Biochemist: The target is the addiction module toxin RelE from Atopobiaceae: MAYDVTYTEPAELDKERIVAYLVLEKQSRQAAERFLADVDHVVENLANMPKTYSAVTDGRAAEAGYRKAGFSSYVALYRVLDKTVEIDRIFHAKQDYARLL

The starting binder is a nanobody: QLQLVESGGGLVQAGGSMRLSCAASGTISLMSMGWHRQAPGKQRELVARIGKRLIDYDDSVKGRFTISRDNTKNTVYLQMNSLKVEDTAVYYCAAISYRHYGGRRIVFPYWGQGTQVTVSS

Where do they meet?

Structural biologist: Mainly along the target's helices, from Glu9 to Asp40. Numbering each chain sequentially, the binder's CDR2 lies against target Leu13, Arg17 and Ala20, while CDR3 covers a hydrophobic patch including Val23, Leu24 and Leu36. All structures and rankings here are computed, with no experimental measurement behind them.

Biochemist: What does Pro109Trp in CDR3 do?

Structural biologist: It ranks far worse than the start. Proline rests against target Val23 and Arg29, whereas the tryptophan mutant cannot be placed reliably. The indole may be too bulky there.

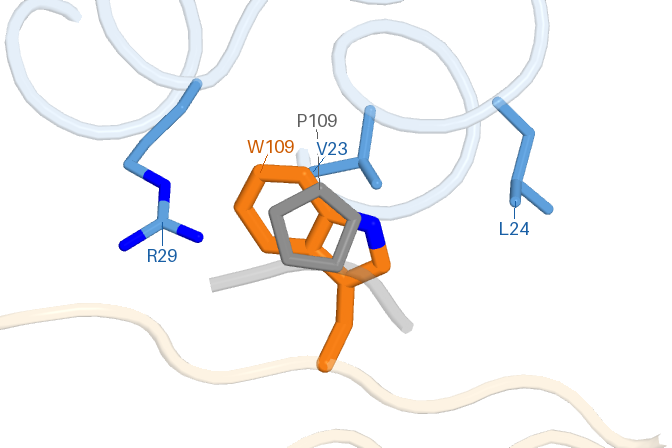
Pro109Trp, with the old side chain gray, the new one orange, and target Val23, Leu24 and Arg29 blue. Throughout, dashed lines are the polar contacts of just the one model drawn; the text follows the consensus of the predictions, so the two can differ.

Biochemist: And Arg105Tyr with Pro109Ala, both in CDR3?

Structural biologist: This mutant ranks better and becomes the parent sequence. Arg105 forms a salt bridge with target Asp40 but sits near the target's positive Lys15. Tyrosine avoids that repulsion, hydrogen-bonds to Asp40 and spreads its packing from Leu36 to Glu33, Ala37 and Asp40. Ala109 only grazes proline's partners, and binder Tyr98 and Phe108 lose contact with target Val19 and Arg29, respectively. The tyrosine looks helpful, but the pair shares the credit.

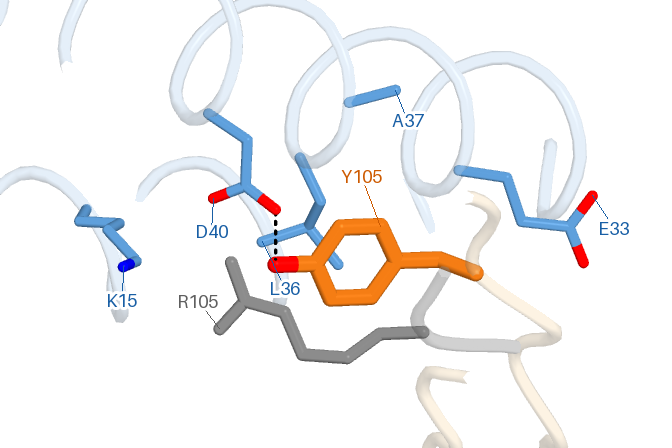
Arg105Tyr beside target Lys15, Glu33, Leu36, Ala37 and Asp40.

Biochemist: How about Arg49Tyr and Gly51Leu in CDR2?

Structural biologist: They rank about level with the parent sequence, which stays. In the parent, Arg49 touches target Ala20 and pairs with Glu25, though close to the like-charged Arg17. Tyrosine trades those charge interactions for packing against target Leu13 and Glu16, and Leu51 also meets Glu16. The added contacts bring no net gain.

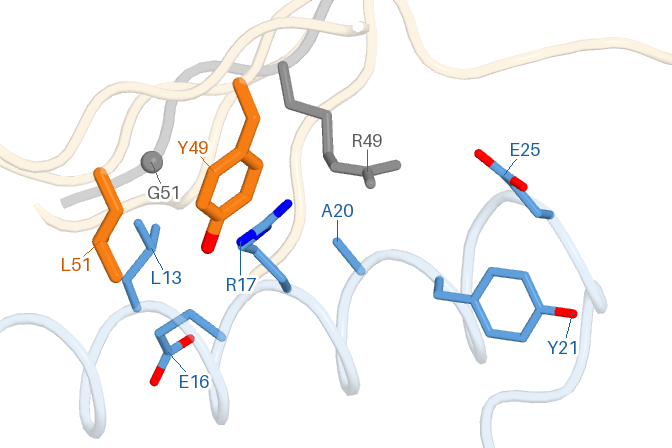
Arg49Tyr and Gly51Leu near target Leu13, Glu16, Arg17, Ala20 and Glu25.

Biochemist: What about Arg53Tyr in CDR2 with Tyr105Lys?

Structural biologist: That ranks far worse. Tyr53 lies against target Glu12 and Leu13, where arginine makes only glancing contacts. Lys105 pairs with target Asp40 and retains Leu36, but loses Glu33 and Ala37. A charge may be poor compensation for the ring, though either substitution could be responsible.

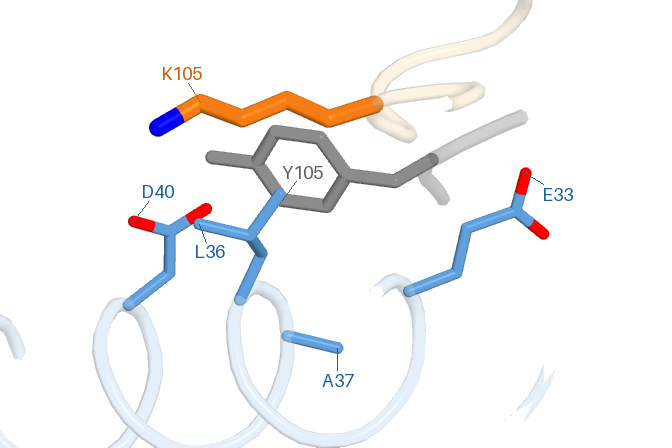
Tyr105Lys with target Glu33, Leu36, Ala37 and Asp40.

Biochemist: And Arg49Glu with Leu54Lys, in CDR2?

Structural biologist: The pair ranks worse. Glu49 loses the bridge to target Glu25 and sits near the negative Glu16. Leu54 covers target Leu13, Glu16 and Arg17, while lysine keeps only Leu13. Binder Ile96 also loses target Val23. Repulsion and thinner packing probably both contribute.

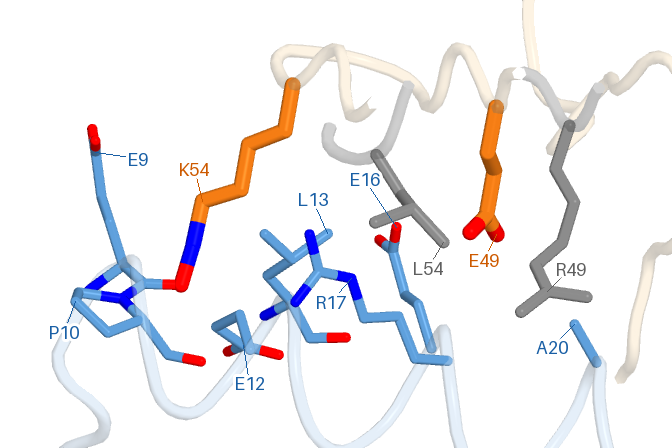
Leu54Lys and Arg49Glu near target Leu13, Glu16, Arg17 and Ala20.

Biochemist: What happens with Tyr105Leu alone?

Structural biologist: It ranks worse. Of tyrosine's partners on the target, leucine retains only Leu36, and it cannot hydrogen-bond to Asp40. Hydrophobicity alone seems insufficient here, suggesting that the ring's reach and its hydroxyl matter.

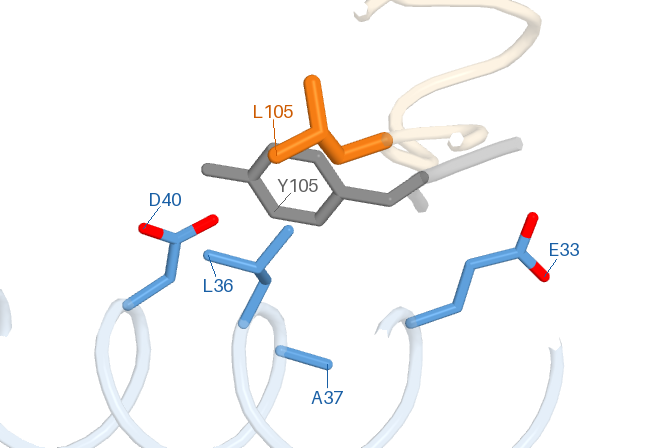
Tyr105Leu beside target Glu33, Leu36, Ala37 and Asp40.

Biochemist: And Arg49Phe?

Structural biologist: The ranking hardly moves, so arginine stays. Phenylalanine keeps the contact with target Ala20 while shedding both the attraction to Glu25 and the repulsion from Arg17, which may roughly cancel.

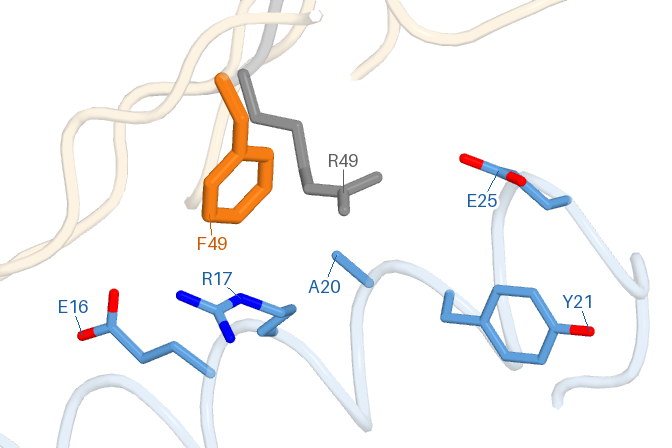
Arg49Phe among target Glu16, Arg17, Ala20, Tyr21 and Glu25.

Biochemist: What does Ser32Thr do in CDR1?

Structural biologist: It ranks better and is carried forward. Threonine adds a methyl group, but both residues merely brush target Glu16 and Ala20, so the contacts don't explain the gain.

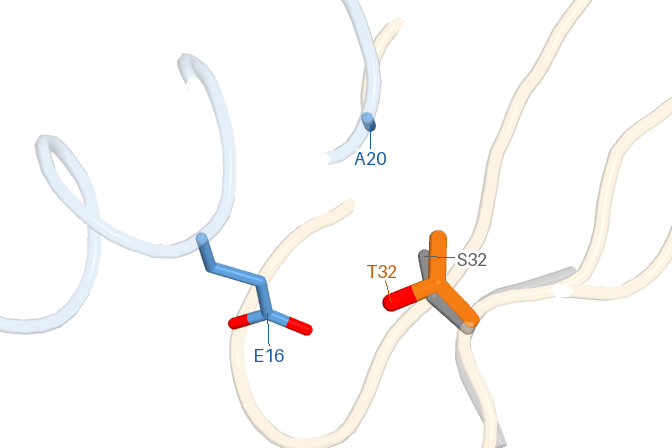
Ser32Thr near target Glu16 and Ala20.

Biochemist: How does Val107Tyr in CDR3 fare?

Structural biologist: Far worse than the parent sequence. Valine nestles among target Val23, Arg29, Ala32 and Glu33, with backbone hydrogen bonds to Arg29 and Glu33. With tyrosine, no dependable binding arrangement emerges, plausibly because the ring cannot fit where the chains approach so closely.

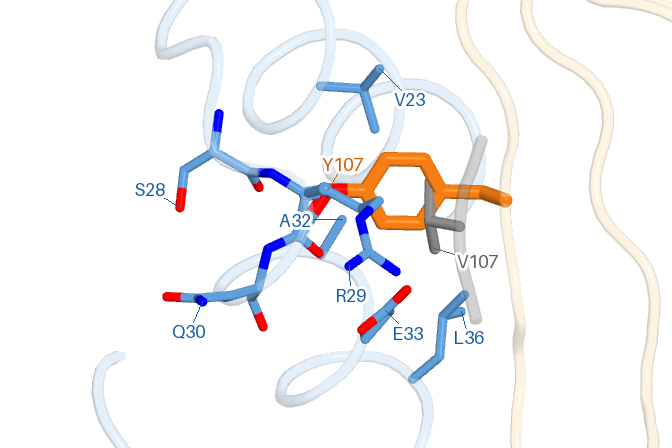
Val107Tyr amid target Val23, Arg29, Ala32, Glu33 and Leu36.

Biochemist: And Arg49Gln with Val107Leu?

Structural biologist: This also ranks far worse. Gln49 loses the salt bridge and scarcely reaches the target. Leu107 preserves the backbone hydrogen bonds but exchanges packing against target Val23, Arg29 and Ala32 for Leu36. Binder Lys52 and Arg53 also lose backbone hydrogen bonds to target Glu16. Since position 49 tolerates other changes, I suspect the leucine, though it isn't isolated.

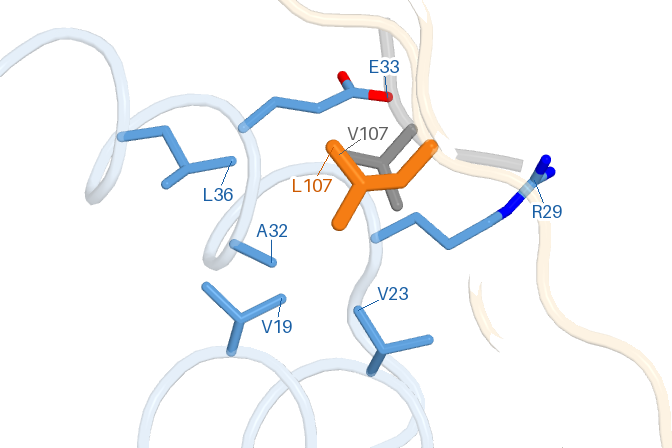
Val107Leu with target Val23, Arg29, Ala32, Glu33 and Leu36.

Biochemist: What about Asp56Glu in CDR2 with Tyr98Val in CDR3?

Structural biologist: The mutant ranks better, and both substitutions enter the parent sequence. Asp56 forms a salt bridge with target Arg17, whereas the longer glutamate packs against it, and binder Arg49 is no longer close to that positive charge. Val98 keeps just a trace of tyrosine's contact with target Leu36. Relief of repulsion may help, but neither substitution can be credited alone.

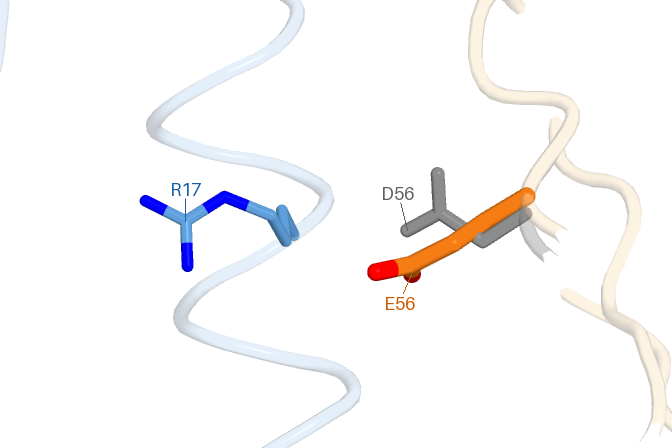
Asp56Glu beside target Arg17.

Biochemist: And Arg49Gly with Ile106Val in CDR3?

Structural biologist: They rank about the same, and neither is kept. Glycine gives up target Ala20 and Glu25, while either residue at binder position 106 only skims target Glu33. Arg49's side chain appears dispensable despite its salt bridge.

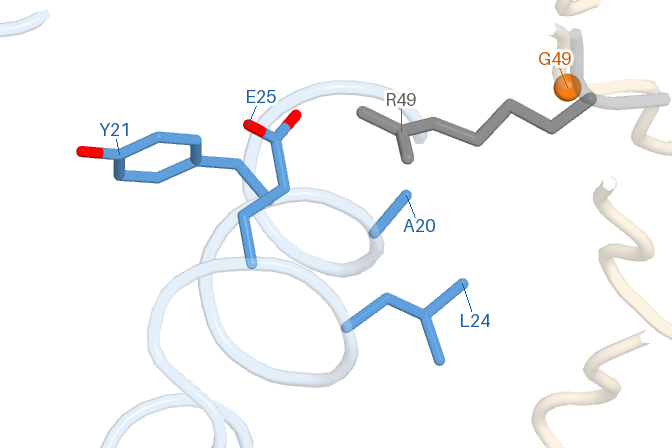
Arg49Gly near target Ala20, Tyr21, Leu24 and Glu25.

Biochemist: What comes of Arg49Glu with Leu54Asp?

Structural biologist: A worse ranking. Both acids form salt bridges with target Arg17, but Glu49 loses Ala20 and Glu25. Asp54 still touches target Leu13, yet lacks leucine's packing against Glu16 and Arg17 and its backbone hydrogen bond to Glu16. Charge pairing apparently fails to repay those losses, perhaps because carboxylates are costly to remove from water.

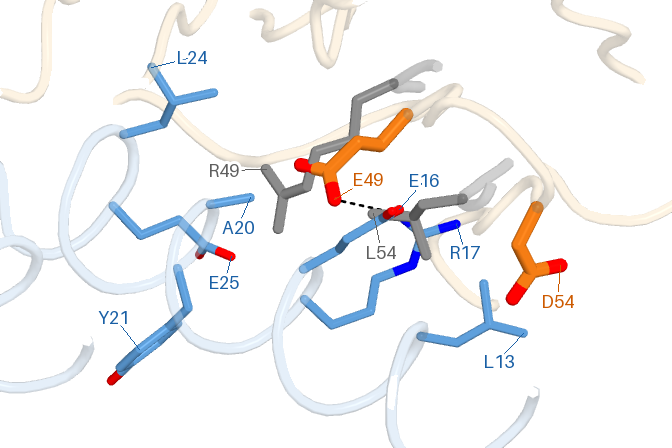
Leu54Asp and Arg49Glu with target Leu13, Glu16, Arg17, Ala20 and Glu25.

Biochemist: How about Val107Lys with Ala109Leu?

Structural biologist: That mutant ranks far worse. In the parent sequence, Val107 contacts target Val23, Arg29 and Glu33, and Ala109 rests on Arg29. The mutant has no trustworthy placement, so crowding, or a positive charge near Arg29, is only a possible explanation.

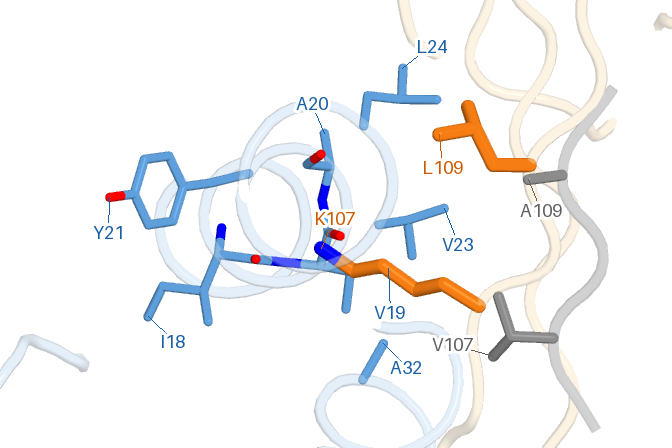
Val107Lys and Ala109Leu laid onto the parent's pose, with target Val19, Val23, Leu24 and Ala32.

Biochemist: And Val107Tyr with Ala109Trp?

Structural biologist: Again the ranking is far worse. Two large rings replace the compact side chains beside target Arg29, and the predicted complex becomes uncertain. This agrees with the effect of each ring separately.

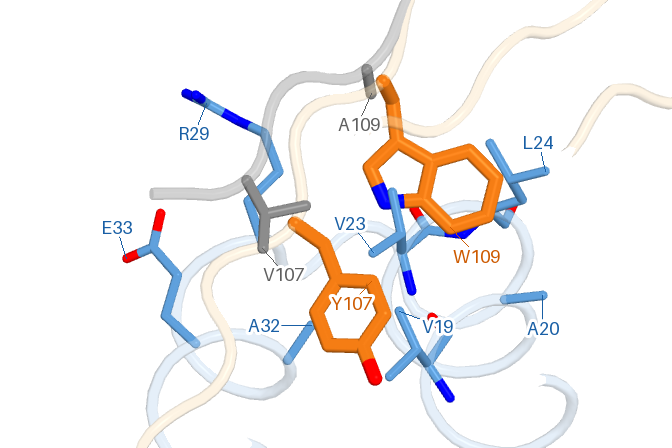
Val107Tyr and Ala109Trp overlaid on the parent's pose, with target Val23, Leu24, Arg29 and Glu33.

Biochemist: What about Lys52Phe in CDR2 with Ile106Gly?

Structural biologist: It ranks worse. Before and after, these positions make only faint contact with target Glu16 and Glu33, respectively. However, binder Val107 and Ala109 both lose their packing against target Arg29. Glycine might loosen CDR3, although the phenylalanine could also contribute.

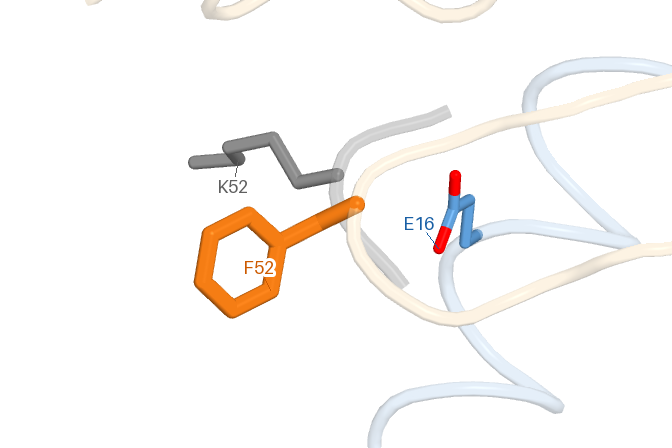
Lys52Phe beside target Glu16.

Biochemist: Which design ranks best overall?

Structural biologist: The one carrying Ser32Thr, Asp56Glu, Tyr98Val, Arg105Tyr and Pro109Ala. It ranks far better than the start, and its interface is predicted with confidence.

Its sequence is: QLQLVESGGGLVQAGGSMRLSCAASGTISLMTMGWHRQAPGKQRELVARIGKRLIEYDDSVKGRFTISRDNTKNTVYLQMNSLKVEDTAVYYCAAISVRHYGGRYIVFAYWGQGTQVTVSS

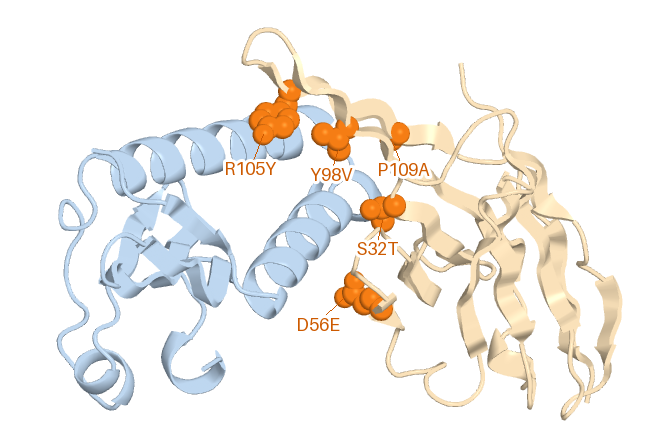
The final complex, with the target pale blue, the binder pale orange and side chains that differ from the start as orange spheres.

Biochemist: So what does this target want from a binder?

Structural biologist: The predictions favor close packing along its helices. Binder His36, Ala94, Ile96 and Trp111 gather around target Leu24, though no mutant tests them. At binder position 105, tyrosine is preferred, lying across target Glu33, Leu36 and Ala37 and hydrogen-bonding to Asp40. Beside target Val23 and Arg29, compact residues do best: valine at 107 and a small one such as alanine at 109.

In CDR2, the predictions favor Leu54 over target Leu13, Glu16 and Arg17, while binder Arg53 pairs with target Glu9. Binder Thr32 is favored, as are Glu56 and Val98 together, and position 49 accepts anything from glycine to an aromatic ring in size. The predictions argue against larger side chains at 107, bulk at 109 and replacing Tyr105. Less certainly, since the evidence comes from paired substitutions, they also disfavor a charge at 54, glutamate at 49 and glycine at 106.